# Mutations in a minibinder against RecX

The target was the regulatory protein RecX.

Target sequence: MAFESGKATQGGDGDRPSSRDDAIRLLARREYSRHEIESRLSAKGHAHEDVAACLDALAEQGLQSDERFAEHFVRSRIQRGQGPRKVRAELDQRGVARETATQALEDAEVDWYQLAAETLARRFSGPGDAPKGRAKRERFLAGRGFEFDQIKHALAHAWDAPEDD

Starting minibinder: MRRRRDDRLVERVLKVVAEQRELLNRRRLEPGEVVRFDFDVDVDEDGPKPFKVTILIAKGRDGSVLAVVRVYMDDGRDVVREVDDDDRR

The predicted pose of the binder on its target:
Amino acid sequence: MAFESGKATQGGDGDRPSSRDDAIRLLARREYSRHEIESRLSAKGHAHEDVAACLDALAEQGLQSDERFAEHFVRSRIQRGQGPRKVRAELDQRGVARETATQALEDAEVDWYQLAAETLARRFSGPGDAPKGRAKRERFLAGRGFEFDQIKHALAHAWDAPEDD
Amino acid sequence: MRRRRDDRLVERVLKVVAEQRELLNRRRLEPGEVVRFDFDVDVDEDGPKPFKVTILIAKGRDGSVLAVVRVYMDDGRDVVREVDDDDRR
């Protein structure tokens, strides 16, 4: 489905969907950070000035929001058992400002210690008796982006009875 | 073979969304206009949380309409469905 009608008979930009049309098509599918849309529209050959003006307008209308993107992103990643270091790094890669990422992580009100324990218990049936087993579990949680004290907590408590069991 | 629980939940969410379409269809869009709605849908009587849903409706300059429903699943996935641009009424 295309928002462009009346194909131009002249070459150049008249033969392509506008920056706005392409951005709307992206935003219809999911939330995007501003940086992500800029990158995708630039890759399609849209001029930087057109893309910037387009995104300013879409942000004013509330159709694009880095804050909403970050909120959704955090919620999605904590459901996958990812820790705060990884989520923050991925938000940074997508061009979300540090303050926005921090606010989204705080607003999610995540118990990172409990999440680490739950994530660990889902992957491993027990704490492991040998130093190799402990190191494997630590490496797993570190790879998921959990912090050292969260990993320590998870190793101590992941196989305890749940409080609301 | 039974349907997956996720498929049944998505169908119930889409049914609730269809009930909201009548309000959305009352507003005529100008060519080039886009509108976005965000709301919660509760399809389980005792479920833990409602589903978040986004509806985006865009009218192209040629009069074509794109309408998309995005359902945020509780496992972090998004389910996206295009909705018919011409509803039989």

All structures and outcomes were computed rather than measured, with each mutation's effect inferred from a modelled complex.

## Trial 1

Arg61Ser improved the modelled interface and became the template, the design on which further mutations were made. In this binder loop, arginine had held no steady contact. Serine hydrogen-bonded to target Asp21 through both backbone and side chain, suggesting that a short hydroxyl suited this carboxylate better than a long, flexible cation.

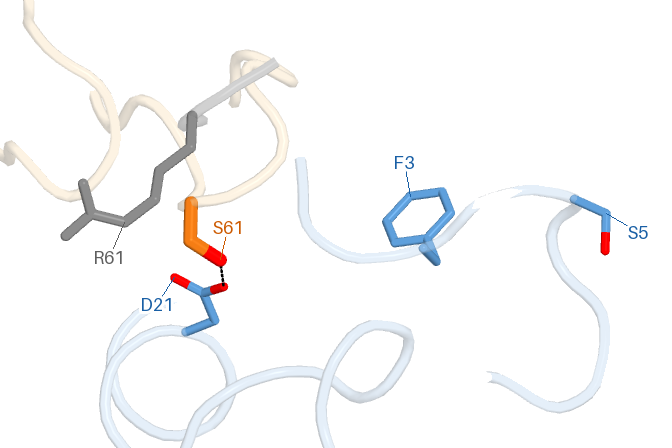
Arg61Ser near target Phe3, Ser5 and Asp21, with the old side chain gray, the new one orange and target residues blue. Dashes in these pictures mark polar contacts in a single prediction; the discussion ignores those that don't recur across predictions.

## Trial 2

Gly60Leu + Asp78Glu came out ahead in the prediction and became the template. On the binder's second strand, Gly60 had only grazed target Asp21, whereas leucine packed against Asp21 and Ile24. On the fourth strand, residue 78 traded a hydrogen bond to target His72 for marginal contact with Arg29 and Arg30.

The pose shifted, bringing binder Phe51 against target Arg75 and binder Leu66 against target Arg25. Added nonpolar packing may have helped, but neither mutation was tested alone.

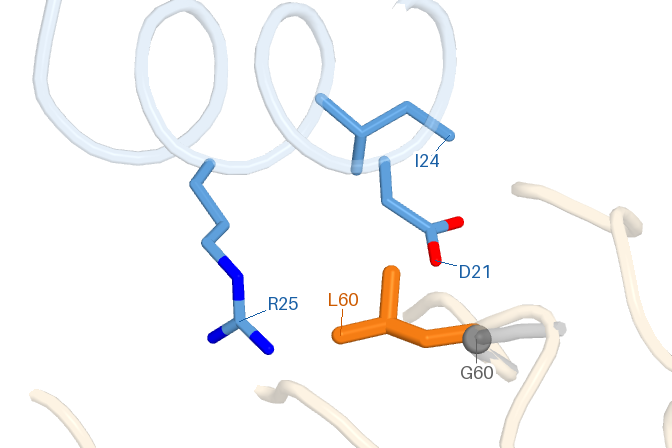
Gly60Leu with target Asp21, Ile24 and Arg25.

## Trial 3

Val68Ile scored below the template and was discarded. Both side chains packed from the binder's third strand onto target Ala28, so the contacts did not explain the loss. Possibly this spot had little room for an extra carbon.

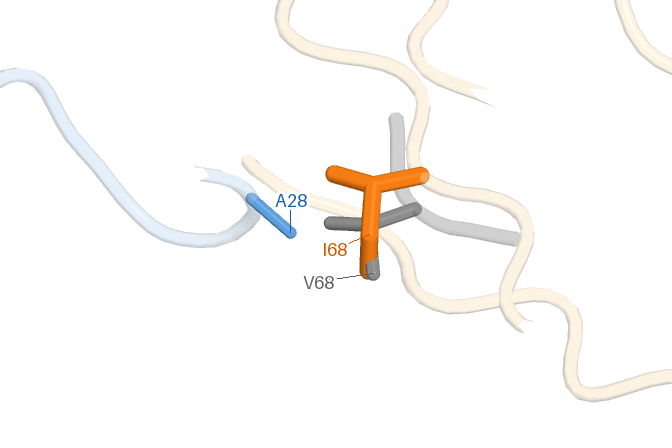
Val68Ile with target Ala28.

## Trial 4

With Arg36Gln + Arg70Gln, predicted affinity decreased sharply, and the pair was rejected. Both binder arginines had formed salt bridges with target Glu31. Arg36, on the first strand, had also rested against target Leu63 and the like-charged Arg68. Arg70, on the third, had hydrogen-bonded to the target backbone at Leu27 and Arg30 and packed against Arg29 and Arg30.

The mutant could not be placed reliably on the target. Losing both positive charges beside Glu31 was a plausible cause, though their separate contributions were unresolved.

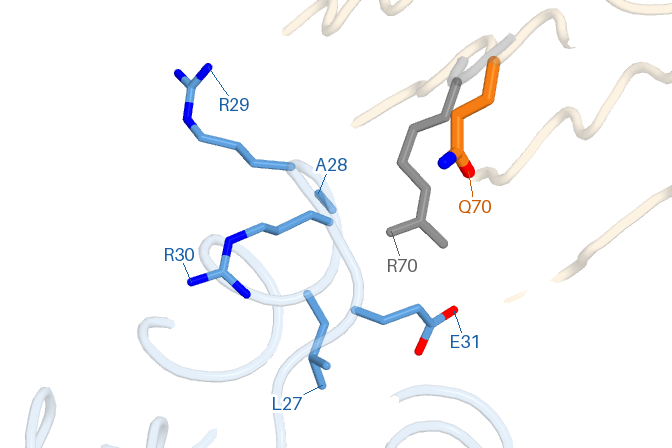
Arg70Gln with target Leu27, Ala28, Arg29, Arg30 and Glu31.

## Trial 5

Leu66Asp was strongly disfavored by the calculation and was dropped. Leucine on the third strand had packed against target Arg25, while aspartate scarcely reached Arg25 or Ala28. Despite the opposite charges, no salt bridge appeared. Arginine also offers a hydrocarbon stem, which a nonpolar neighbor probably suited better.

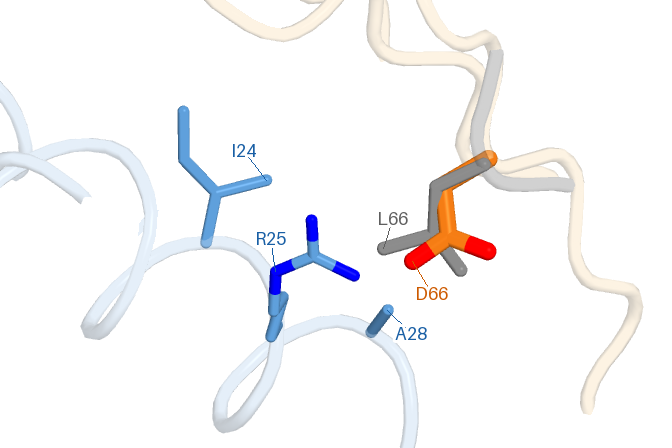
Leu66Asp with target Ile24, Arg25 and Ala28.

## Trial 6

Glu33Asp left the prediction essentially unchanged, and the template stood. Neither acid at this first-strand position made steady contact with the target, which probably explained why shortening it mattered little.

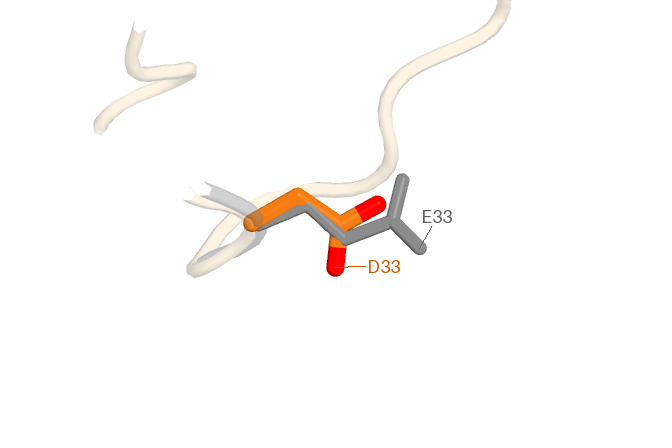
Glu33Asp, with no target residue close enough to draw.

## Trial 7

Leu56Val increased predicted affinity and entered the template. Leucine on the second strand had packed on target Ala28; valine kept that contact and added Leu63. Binder Leu60 also gained packing on target Arg25, and binder Arg70 on target Ala28. The smaller, β-branched residue, well suited to strands, may have let the sheet settle more closely against the target helix.

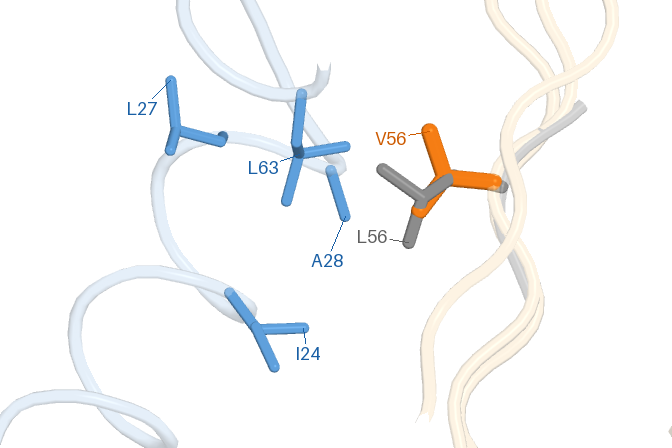
Leu56Val with target Ile24, Leu27, Ala28 and Leu63.

## Trial 8

Phe51Tyr scored about level with the template and was not kept. The second-strand phenylalanine had lain against target Arg75, whereas tyrosine found no lasting partner. That packing therefore appeared dispensable.

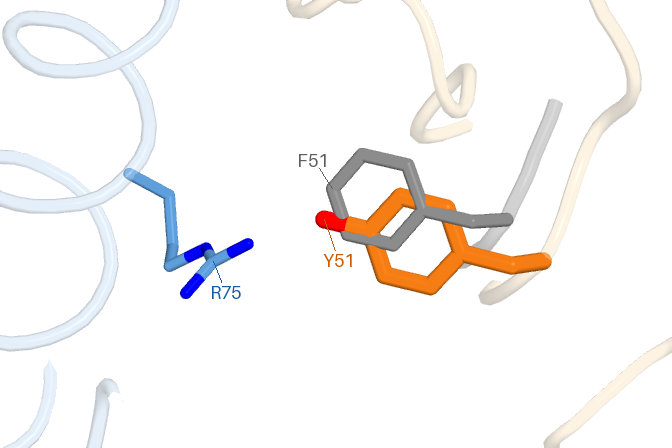
Phe51Tyr with target Arg75.

## Trial 9

Gly47Arg + Phe51Tyr made no appreciable difference to the prediction, so the template remained. Binder loop position 47 had no steady target contact before or after, and residue 51 again lost target Arg75. Binder Lys52 lost a hydrogen bond to target His72, and binder Arg70 lost its Ala28 packing and its bond to the Arg30 backbone, without evident net cost.

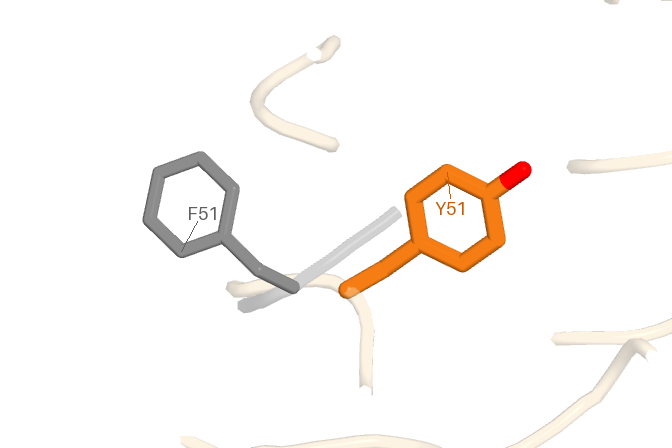
Phe51Tyr, with the old binder laid onto the new pose and no target residue near enough to draw.

## Trial 10

Phe51Tyr + Lys52Gln came out even in the calculation and was set aside. On the second strand, glutamine hydrogen-bonded to target Arg75 where lysine had bonded to His72. Residue 51 no longer packed on target Arg75, nor binder Arg70 on target Ala28. This region seemed to tolerate a change of polar partners.

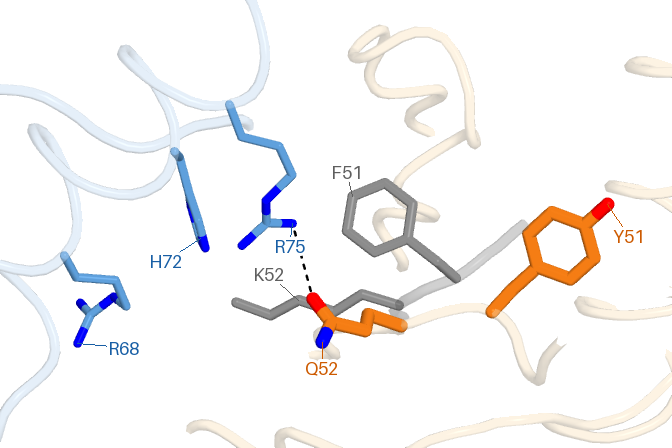
Lys52Gln and Phe51Tyr with target Arg68, His72 and Arg75.

## Trial 11

Arg21Val was neither favored nor disfavored, and was not adopted. The position lay in the binder's first helix, where neither residue engaged the target. Binder Phe51 and Lys52 lost their contacts with target Arg75 and His72, and binder Arg70 its bond to the target's Arg30 backbone, again suggesting that these came and went at little cost.

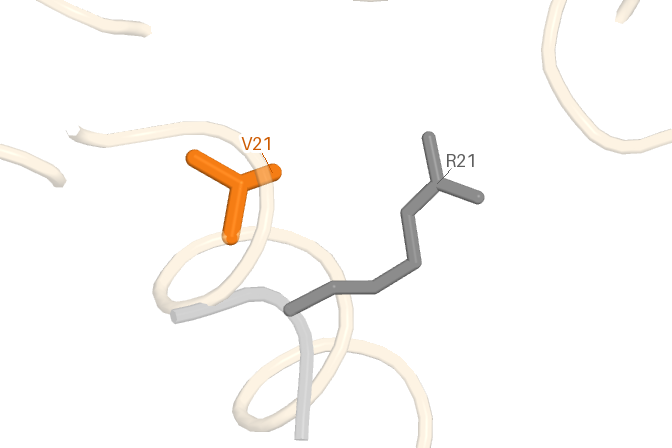
Arg21Val, with the old binder superimposed on the new pose and no target residue within drawing range.

## Trial 12

After Val34Ala + Phe51Tyr, predicted affinity held roughly steady, and the template was retained. First-strand Val34 had packed on target Ile24 and Leu63. Alanine gave up Leu63 but kept Ile24 and a backbone hydrogen bond to target Gln61, which may have been enough. Binder residues 51, 52 and 70 lost the same contacts as in trial 11.

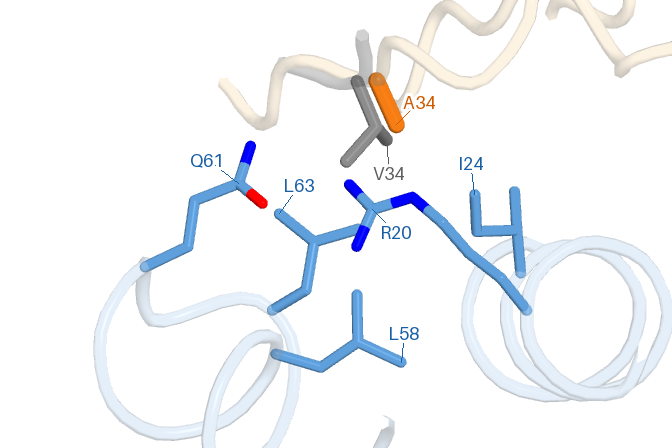
Val34Ala with target Arg20, Ile24, Leu58, Gln61 and Leu63.

## Trial 13

Gly47Arg alone performed much like the template in the prediction and was not carried forward. As with glycine, the loop arginine made no stable target contact. Binder Phe51 and Lys52 lost their partners, and binder Leu60 slipped off target Arg25, with no clear penalty.

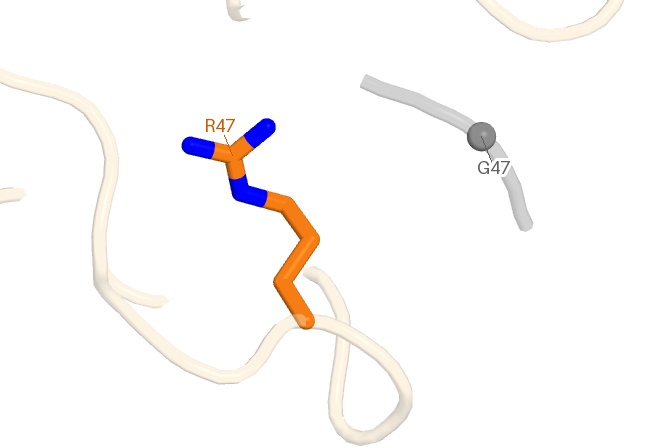
Gly47Arg, with the old binder overlaid on the new pose and no target residue close enough to show.

## Trial 14

With Lys52Thr + Arg70Val, the modelled interface deteriorated, and the template was kept. Threonine lost the hydrogen bond to target His72. Valine retained only packing on target Arg29, forfeiting the arginine's backbone hydrogen bonds and Glu31 salt bridge. Binder Phe51 also came away from target Arg75, and binder Leu60 from target Ile24 and Arg25. Since the His72 bond had vanished harmlessly before, position 70 was the likelier cause, though it was not isolated.

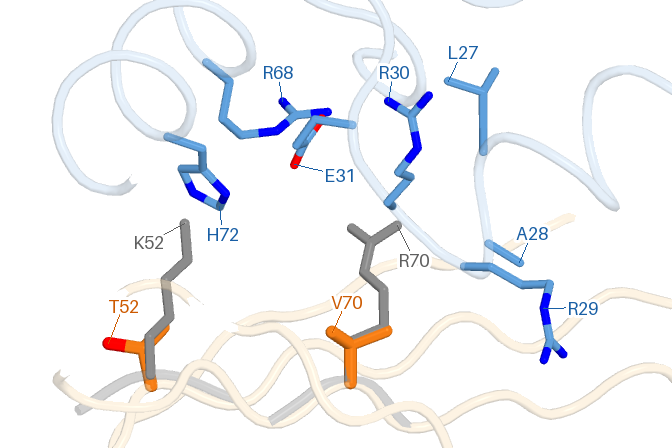
Arg70Val and Lys52Thr with target Leu27, Ala28, Arg29, Arg30, Glu31, Arg68 and His72.

## Trial 15

Arg70Met + Asp74Asn fell far behind in the prediction and was rejected. Methionine, long but uncharged, kept none of the arginine's contacts, and binder loop residue 74 lost a backbone hydrogen bond to target Gln79. Binder Arg81 moved against target Arg29 and Arg30, while binder Val56 left target Ala28 and the Phe51 and Lys52 contacts disappeared. The loss fitted a need for arginine at 70, although Asp74Asn may have contributed.

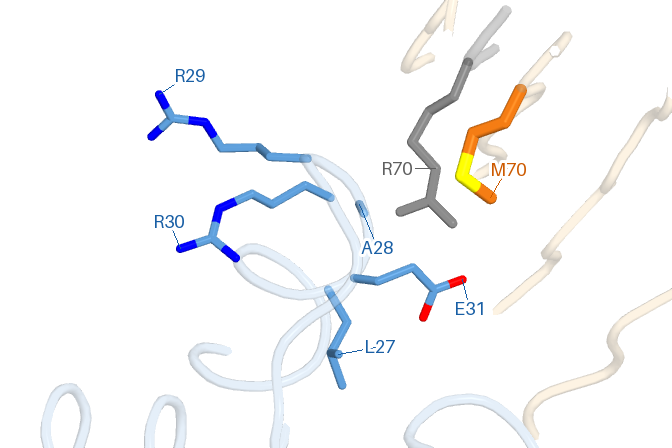
Arg70Met with target Leu27, Ala28, Arg29, Arg30 and Glu31.

## The resulting design

The best design came from trial 7 and carried Leu56Val + Gly60Leu + Arg61Ser + Asp78Glu. It scored far above the starting minibinder, with a confidently predicted interface.

Final sequence: MRRRRDDRLVERVLKVVAEQRELLNRRRLEPGEVVRFDFDVDVDEDGPKPFKVTIVIAKLSDGSVLAVVRVYMDDGREVVREVDDDDRR

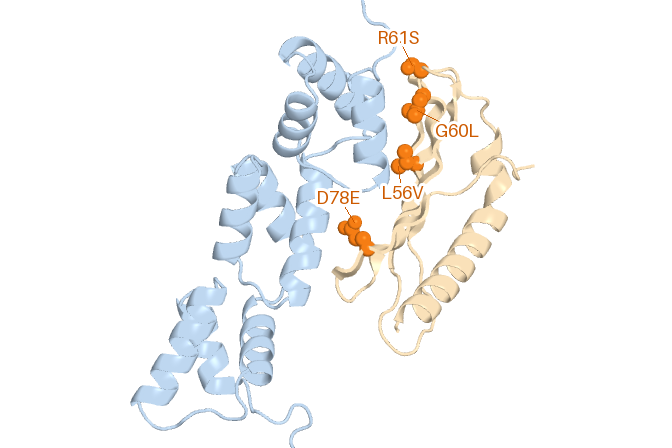
The final complex, with the target pale blue, the binder pale orange and side chains differing from the start as orange spheres.

## What RecX wants from a binder

The predictions favored nonpolar strand residues against the target helix bearing Ile24, Arg25 and Ala28. Binder positions 56 and 68, both facing Ala28, did better with valine than with leucine and isoleucine, respectively. Leucine suited position 66, beside target Arg25, and probably position 60, beside Ile24. Serine at 61 supplied hydrogen bonding to target Asp21.

The calculations also favored keeping binder Arg36 and Arg70 paired with target Glu31, with Arg70 bonding to the nearby backbone as well. Every variant lacking Arg70 fell behind, though each carried a second mutation.

The changes to avoid were aspartate at binder position 66, extra bulk at 56 or 68, and loss of positive charge beside target Glu31. The substitutions tried at binder positions 21, 33, 34, 47 and 51, like glutamine at 52, were tolerated but brought no predicted gain.